Editing a nanobody against a gammaproteobacterial flavodoxin

The most distinctive residue at this site on flavodoxin from Gammaproteobacteria was a loop tyrosine, which the starting nanobody (VHH) surrounded with aromatic side chains. All structures and binding effects here were computed, and none was measured in a laboratory.

Target sequence: MSKEVGLFYGSTTGNTESCAELIATHVGPERVDLHELATDGLAGLGNYNYLILGIPTWDYGELQEDWSDVWAELDEVDLNGVRCALFGLGDQVGYGEWFVDAMGALHDKLVSRGALMCGYWPIYGYNFEASRALNESEDYFVGLVLDEDCQSELTADRIAQWVPQVMTAFEL

Starting nanobody: QLQLVESGGGLVQAGGSLRLSCTASGSTFNMGWFRQGPGKEREFVAYILGLVTLTYYADSVKGRFTISRDNAKNTLYLQMNSLKSEDTAVYYCAADNAPEDYKPVWGKGTRVTVSS

A model of the two together, with the target as the first chain:
Amino acid sequence: MSKEVGLFYGSTTGNTESCAELIATHVGPERVDLHELATDGLAGLGNYNYLILGIPTWDYGELQEDWSDVWAELDEVDLNGVRCALFGLGDQVGYGEWFVDAMGALHDKLVSRGALMCGYWPIYGYNFEASRALNESEDYFVGLVLDEDCQSELTADRIAQWVPQVMTAFEL
Amino acid sequence: QLQLVESGGGLVQAGGSLRLSCTASGSTFNMGWFRQGPGKEREFVAYILGLVTLTYYADSVKGRFTISRDNAKNTLYLQMNSLKSEDTAVYYCAADNAPEDYKPVWGKGTRVTVSS
């Protein structure tokens, strides 16, 4: 029987997996199912009315490999009535012109499938050049932004403040 | 609907101190201070994320300004020390209250004038 929240993530170096595990701890292990795309793909995605999705950005704004592998499959998913929140990993110093761009792409994909997006996160505390993951006003990222290359000491606190806001937006 | 009321502005001599307050009519998640000087665009001053002290400052105010909040009173503070003439501005409080719309709510502002 599926738990309340499905957390789906793609991870290459393990940083996104570690963040996903910490997020799940804050949600409550009894409330969330963890799904690694490399193992499950999108299997079971339709079992949830609440999704948390994690994606790191690679190179010049590119999708992480596991997400790229399922990208076309997302066009067959119906997310009407599903509340979704995103977290994205990026490197604001090394790739500041494409900062968390993959999260922006995933956001737009989910919106195109009818998702209700939650968990936007203010831009303050980051130093980046450009991002495709900004909302219309550019005061918010369209999800939680984590930087394990430049600001790893902030990750635990960022997750701790974000998860309650997400759970409130999910009405859980 | 969320409403924000700033207070504490006034005239102060350079090198002096001033404390601004912003009271919210309801619960908020993230809050911050912005300012608009004469003939300038509104700029970021300081921000506090969530209920724990994740705080961020513009470079121009680091070490001189301190942001804090009292969640029991729904009140945000800005302690401004070592004030300079370039700190002269209207100071605005901003806040949001998830899961509401992701547009900041703004106060009407409070004027700070730093005289030499």
């Amino acid at each position: 029987m599926s738990k309340e929240v499905g957390l789906f993530y793609g991870s290459t170096t393990g940083n996104t997996e570690s963040c996903a595990e910490l997020i799940a701890t804050h949600v409550g292990p009894e409330r969330v199912d963890l799904h690694e795309l490399a193992t499950d793909g999108l299997a079971g995605l339709g079992n949830y009315n609440y999704l948390i999705l994690g994606i790191p950005t690679w190179d010049y704004g590119e999708l992480q490999e596991d997400w790229s592998d399922v990208w076309a499959e997302l066009d067959e998913v119906d997310l009407n009535g599903v509340r979704c929140a995103l977290f994205g990993l990026g490197d604001q110093v090394g790739y500041g012109e494409w900062f968390v761009d993959a999260m922006g792409a995933l956001h737009d994909k989910l919106v195109s499938r009818g998702a209700l997006m939650c968990g936007y996160w203010p831009i303050y505390g980051y130093n980046f050049e450009a991002s495709r993951a900004l909302n219309e006003s550019e005061d918010y990222f369209v999800g939680l932004v984590l930087d394990e290359d430049c600001q790893s000491e902030l990750t635990a606190d960022r997750i701790a403040q974000w998860v309650p806001q997400v759970m409130t937006a999910f009405e859980l | 609907q969320l409403q924000l009321v700033e207070s504490g502005g006034g005239l102060v001599q350079a090198g002096g101190s001033l404390r601004l307050s912003c009271t919210a009519s309801g619960s908020t998640f993230n809050m911050g201070w912005f300012r608009q000087g004469p003939g300038k665009e509104r700029e970021f001053v300081a921000y506090i994320l969530g209920l724990v002290t994740l705080t961020y400052y513009a470079d121009s105010v680091k070490g001189r300004f301190t942001i804090s909040r009292d969640n029991a009173k729904n009140t945000l503070y800005l302690q401004m020390n070592s004030l300079k003439s370039e700190d002269t501005a209207v100071y605005y409080c901003a806040a949001d209250n998830a899961p509401e719309d992701y547009k900041p709510v703004w106060g009407k502002g409070t004027r700070v004038t730093v005289s030499s």

With each chain numbered sequentially, not by an antibody scheme, that tyrosine was target Tyr124, and binder Phe34, Phe44, Tyr47 and Tyr56 lay against it. The target's loops also presented Tyr120, Trp121, Pro122, Asn135 and Tyr140, beside a helical stretch carrying Asp157, Arg158, Gln161 and Gln165. Each variant was made from the running best binder, initially the starting nanobody, and compared with it.

The first variant, p.Asn30Ser, shortened a residue that rested on target Pro122. All told, it was predicted to bind about as well, and it was not kept. Serine only grazed Pro122, while binder Phe29 traded target Thr168 for Trp121, so the asparagine's contact seemed either minor or replaceable.

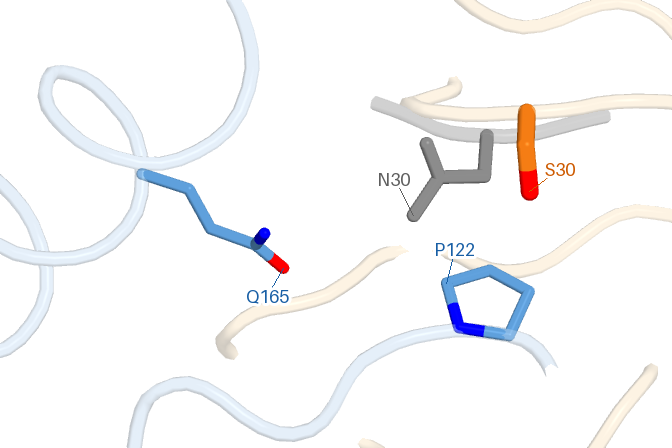
The p.Asn30Ser edit, with the old side chain gray, the new one orange, and target Pro122 and Gln165 blue. Only one of the repeated predictions is pictured each time, with dashes for its possible hydrogen bonds; only those that persist from model to model count as bonds in the text.

Next, p.Asn30Pro and p.Val52Gly altered the same Pro122 contact and a valine that brushed target Gln161. The model suggested much looser binding than the running best. It found no reliable pose, leaving no contacts to interpret. Proline restricts a backbone and glycine frees it, so either could have disturbed the binder's loops.

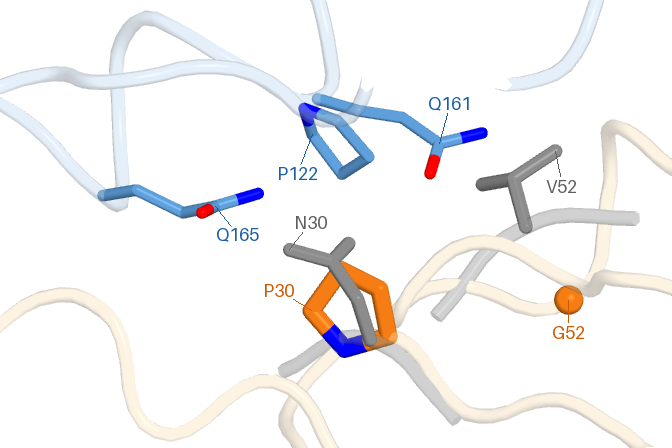
The p.Asn30Pro and p.Val52Gly edits, with target Pro122, Gln161 and Gln165.

The p.Leu49Phe edit replaced a leucine lying against target Trp121 and Pro122. Per the model, it probably boosted affinity greatly, and it became the running best. Phenylalanine kept both contacts and also reached Tyr124. The larger, flat side chain likely fitted this ring-rich loop more fully.

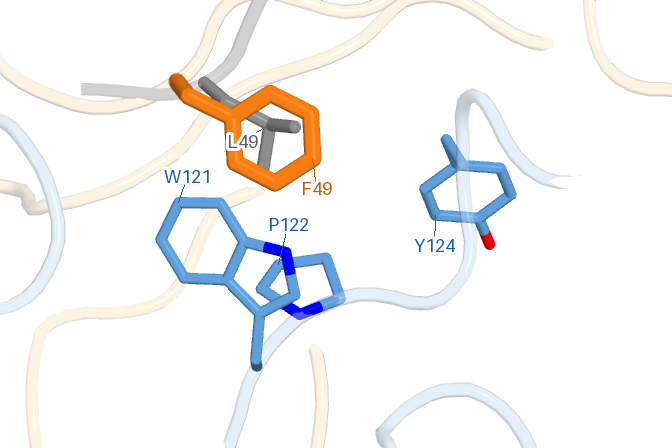
The p.Leu49Phe edit, with target Trp121, Pro122 and Tyr124.

Then came p.Asn30Met, p.Leu51Ile and p.Tyr56Arg. Binder Asn30 now touched target Pro122 and hydrogen-bonded to Gln165, and the backbone of binder Leu51 bonded to Gln161. Binder Tyr56 lay against target Tyr124, Gly125 and Leu154 and hydrogen-bonded to Arg158. For this set, the model expected binding to fall sharply. No dependable pose emerged. An arginine near Arg158 may have been repelled, but that edit was not tested alone.

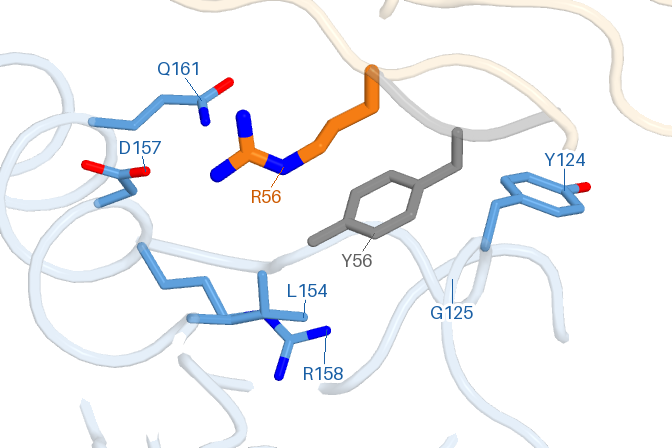
The p.Tyr56Arg edit, with target Tyr124, Gly125, Leu154 and Arg158.

The p.Tyr47Asn edit changed a ring that contacted target Pro122 and Tyr124. Overall, this variant was predicted to bind more weakly. Asparagine retained only Tyr124, and its neighbors shifted: binder Phe49 exchanged Tyr124 for Gln161, and binder Asn30 lost its Gln165 bond. A small polar group probably covered this loop less well than a ring.

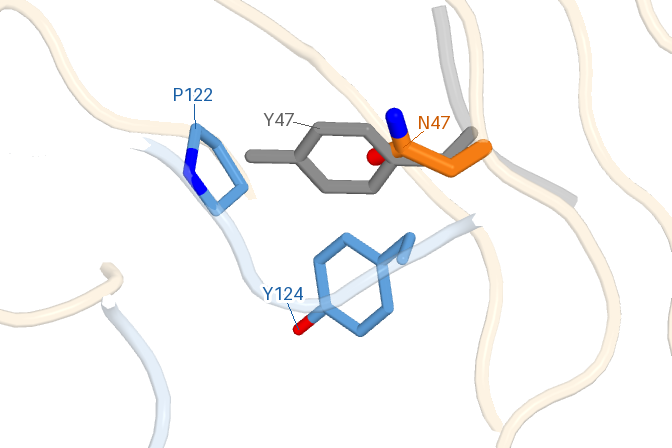
The p.Tyr47Asn edit, with target Pro122 and Tyr124.

With p.Leu54Asn, the edit fell on a leucine nestled among target Trp121, Asp157, Arg158 and Gln161. The modeled complex suggested that binding loosened greatly. Asparagine merely skimmed Asp157, and binder Asn30 let go of Pro122 and Gln165. Although the helical residues here were polar, leucine had probably been packing against their carbon portions and the tryptophan, a job poorly suited to an amide.

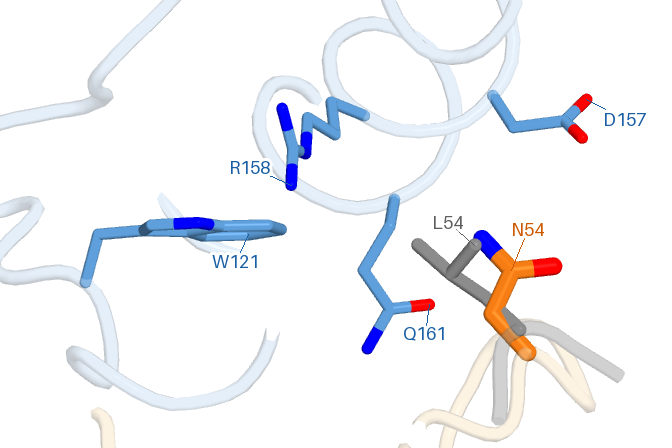
The p.Leu54Asn edit, with target Trp121, Asp157, Arg158 and Gln161.

Another variant paired p.Tyr47Glu with p.Tyr102Trp. Binder Tyr47 sat on target Pro122 and Tyr124. Binder Tyr102 touched target Tyr120 and Tyr140, hydrogen-bonded to the Gly119 backbone, and used its own backbone to bond to Asn135. Per the model, affinity probably dropped steeply. The binder could not be placed with confidence. Losing the ring at 47 fitted the earlier asparagine result, though tryptophan's bulk may also have mattered.

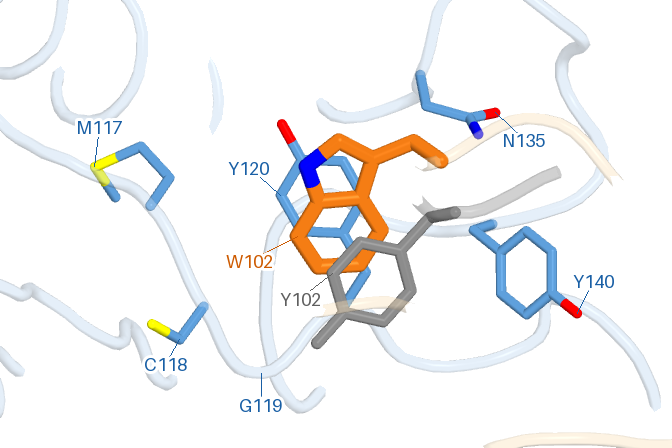
The p.Tyr102Trp edit, with target Gly119, Tyr120, Asn135 and Tyr140.

The edits p.Asn30Thr and p.Asp96Phe changed the partner of target Pro122 and Gln165, and an aspartate that touched and hydrogen-bonded to target Tyr140. For this pair, binding was expected to fall a long way. Phenylalanine met Pro122, Tyr124 and Tyr140 and made a backbone bond to Tyr140, while threonine made only glancing contacts. Binder Phe49 lost Pro122 and Tyr124, so the new ring may have displaced a useful one.

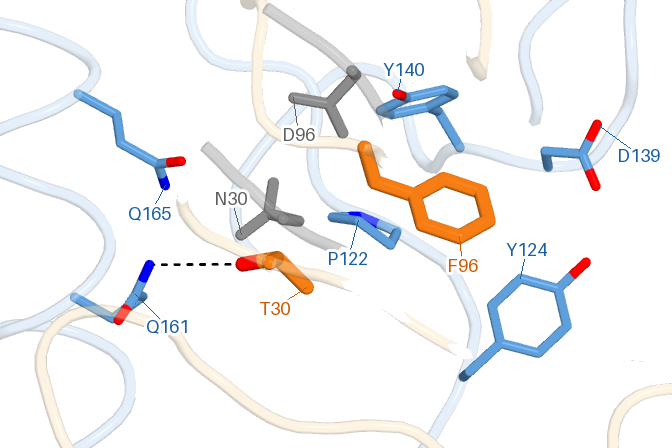
The p.Asp96Phe and p.Asn30Thr edits, with target Pro122, Tyr124, Tyr140 and Gln165.

Next were p.Leu51Asp and p.Ala98Pro. The leucine bonded to target Gln161 through its backbone, and the alanine had no lasting contact. All told, the variant was predicted to bind more strongly, and both edits were carried forward. Aspartate kept the backbone bond, and proline lightly brushed target Gln165. These contacts did little to explain the gain. A more water-friendly side chain at 51 or a stiffer loop at 98 could have helped.

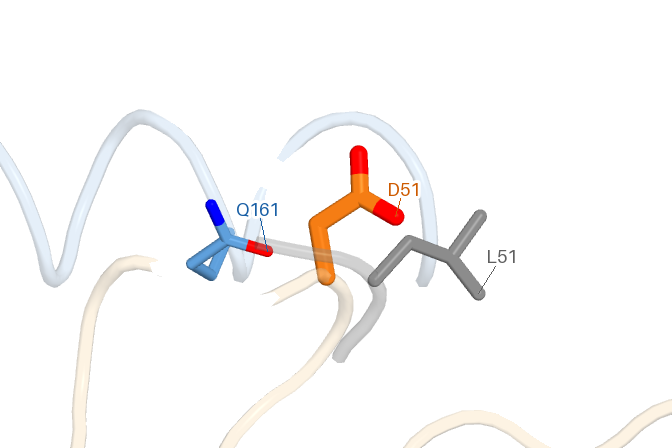
The p.Leu51Asp edit, with target Gln161.

The following variant combined p.Tyr56Phe, p.Pro99Val and p.Tyr102Pro. At this stage binder Tyr56 touched target Gly125, binder Pro99 touched Ala169, and binder Tyr102 still engaged Gly119, Tyr120, Asn135 and Tyr140. The modeled complex suggested tighter binding, making this the running best. Phenylalanine reached Gly125 and Leu154, valine made no stable contact, and binder Phe29 gained target Pro164. The new proline gave up the Gly119 bond but kept the tyrosine's other contacts. It may have steadied the loop, although no edit could be credited separately.

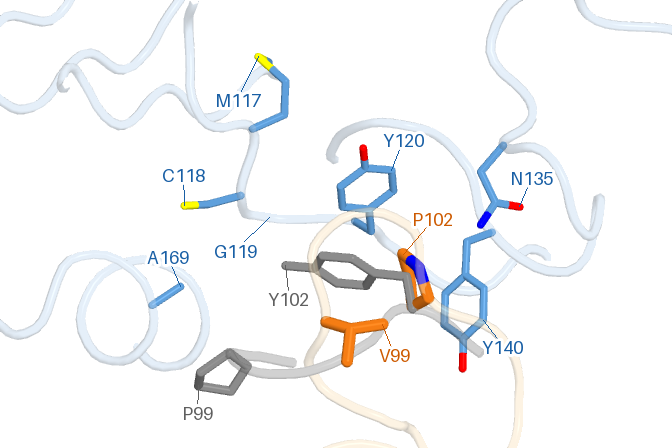
The p.Tyr102Pro and p.Pro99Val edits, with target Tyr120, Asn135, Tyr140 and Ala169.

Then p.Thr53Val, p.Phe56Tyr and p.Pro104Arg were tried together. The threonine hydrogen-bonded to target Gln161, the phenylalanine lay on Gly125 and Leu154, and the proline on Asp139 and Tyr140. According to the model, affinity was probably far lower. Valine touched Asp157 but could not make the Gln161 bond, and tyrosine swapped Leu154 for Tyr124. Arginine left Tyr140, bonded to Tyr124 and formed a salt bridge with Asp139, while binder Pro102 lost its backbone bond to Asn135. The new polar contacts apparently did not repay the losses.

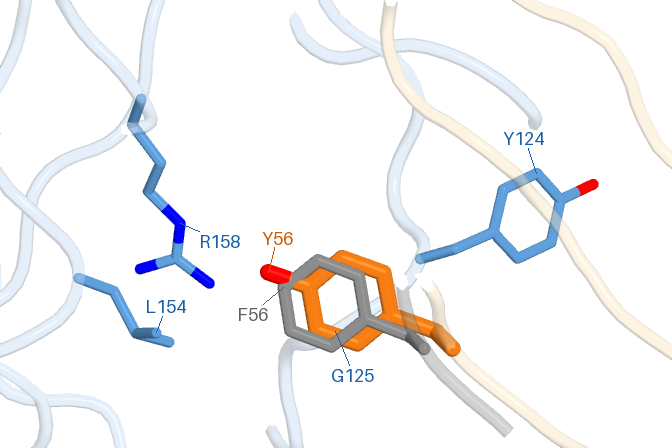
The p.Phe56Tyr edit, with target Tyr124, Gly125, Leu154 and Arg158.

In p.Asn30Tyr with p.Phe56Leu, the old asparagine had engaged target Pro122 and Gln165, and the old phenylalanine Gly125 and Leu154. The model expected binding to roughly hold, and the running best stayed. Tyrosine kept the asparagine's contacts, adding Trp121 and a bond to the Gln161 backbone, while leucine touched Tyr124 and Gly125. However, binder Phe49 lost Tyr124 and binder Asp51 lost its backbone bond to Gln161, so gains and losses plausibly canceled.

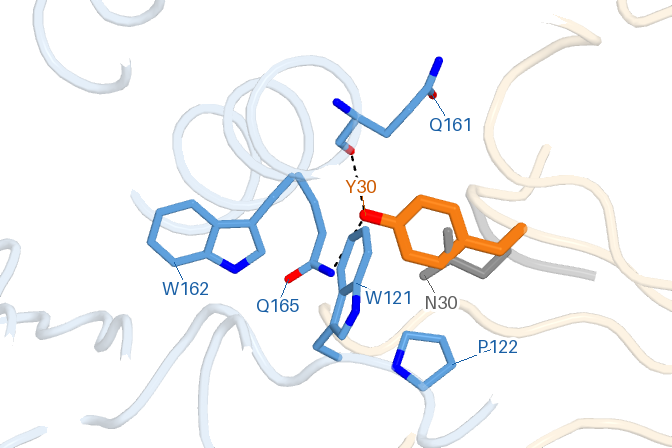
The p.Asn30Tyr edit, with target Trp121, Pro122, Gln161 and Gln165.

The pair p.Asn97Arg and p.Glu100Ala replaced an asparagine that grazed target Tyr140 and a glutamate whose backbone bonded to target Tyr120. On balance, the variant was predicted to bind more weakly. Arginine found no consistent partner, and alanine lay against Leu116 without the Tyr120 bond. Binder Pro102 also lost its Asn135 bond. Losing these backbone bonds suggested that the loop had shifted.

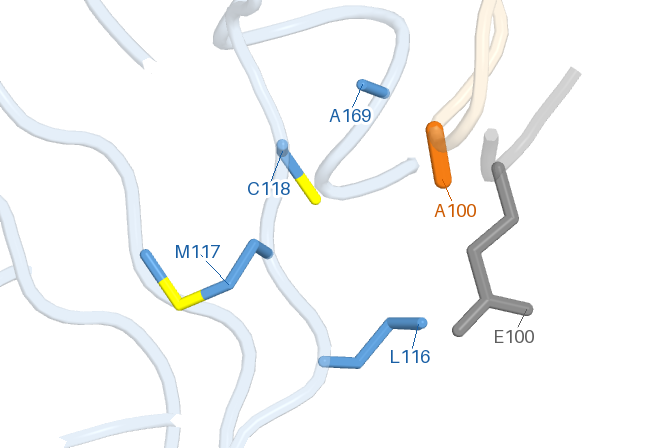
The p.Glu100Ala edit, with the old binder laid onto the new pose beside target Leu116, Met117, Cys118 and Ala169.

Another combination was p.Asn30Phe, p.Phe56Tyr and p.Pro104Arg. The old residues contacted, respectively, target Pro122 and Gln165, Gly125 and Leu154, and Asp139 and Tyr140. The modeled complex pointed to much looser binding. Phenylalanine touched Trp121, Pro122 and Gln165 without the hydrogen bond, and tyrosine sat on Tyr124 and Gly125. Arginine again bridged to Asp139, and binder Pro102 again lost Asn135. That repetition hinted that proline at 104 supported the loop, though p.Phe56Tyr was present both times.

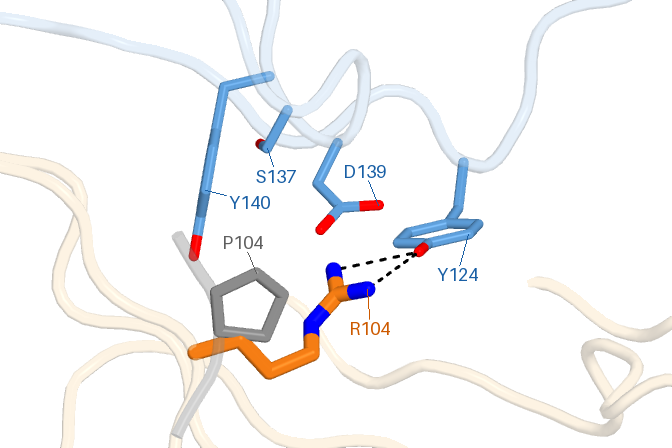
The p.Pro104Arg edit, with target Tyr124, Ser137, Asp139 and Tyr140.

The edits p.Asn30Phe and p.Phe56Tyr, starting from those same contacts, were also combined with p.Gly50Leu, at a glycine just within reach of target Gln161 and Gln165. Per the model, this probably lowered affinity greatly. Phenylalanine spread across Trp121, Pro122, Tyr140 and Gln165, tyrosine bonded to Arg158, and leucine only skimmed Gln161. Binder Phe49 lost Tyr124, perhaps through crowding, but the contacts did not single out a cause.

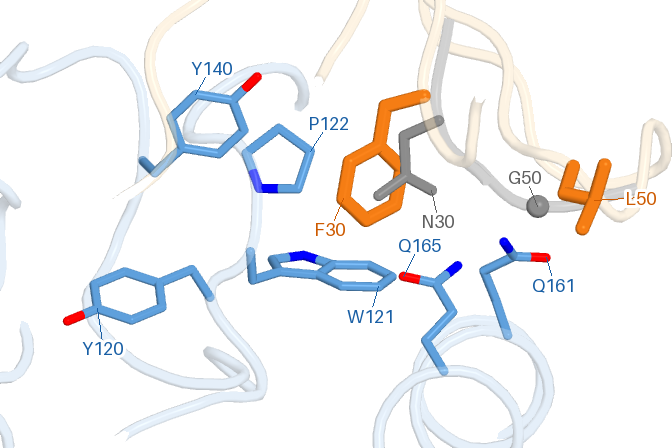
The p.Asn30Phe and p.Gly50Leu edits, with target Trp121, Pro122, Tyr140, Gln161 and Gln165.

The best design overall carried p.Leu49Phe, p.Leu51Asp, p.Tyr56Phe, p.Ala98Pro, p.Pro99Val and p.Tyr102Pro. It was predicted to bind far better than the start, with a confidently modeled interface.

Final nanobody: QLQLVESGGGLVQAGGSLRLSCTASGSTFNMGWFRQGPGKEREFVAYIFGDVTLTFYADSVKGRFTISRDNAKNTLYLQMNSLKSEDTAVYYCAADNPVEDPKPVWGKGTRVTVSS

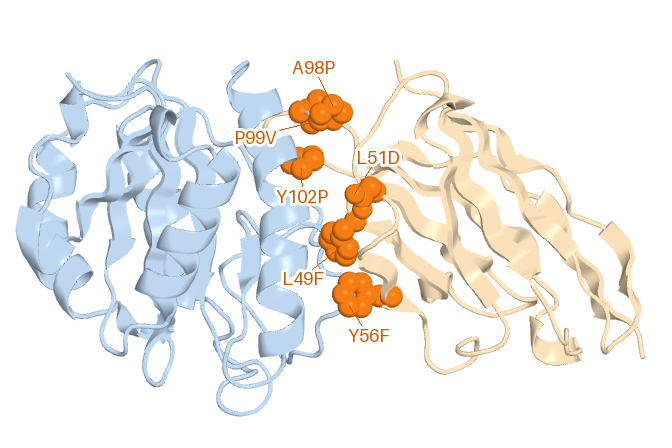
The whole final complex, with the target pale blue, the binder pale orange, and side chains that differ from the start as orange spheres.

Taken together, the predictions favored aromatic cover over target Trp121, Pro122 and Tyr124, supplied by binder Phe34, Phe44, Tyr47 and Phe49, along with a hydrophobic Leu54 against the helical stretch. Single edits supported positions 47, 49 and 54 most directly. In the favored design, binder Phe29 and Phe56 added packing, while polar Asp51 and Thr53 bonded to target Gln161, Asn30 to target Gln165, and Asp96 to target Tyr140. Binder Pro102 and Pro104 also lay on Tyr140, and the backbone at binder 100 and 102 bonded to target Tyr120 and Asn135.

The predictions disfavored trading the packing at binder 47 or 54 for a small polar side chain. Less certainly, because those edits came in groups, they disfavored added bulk that pulled Phe49 off target Tyr124, and changes that cost the backbone bond to target Asn135, even when a salt bridge came in exchange.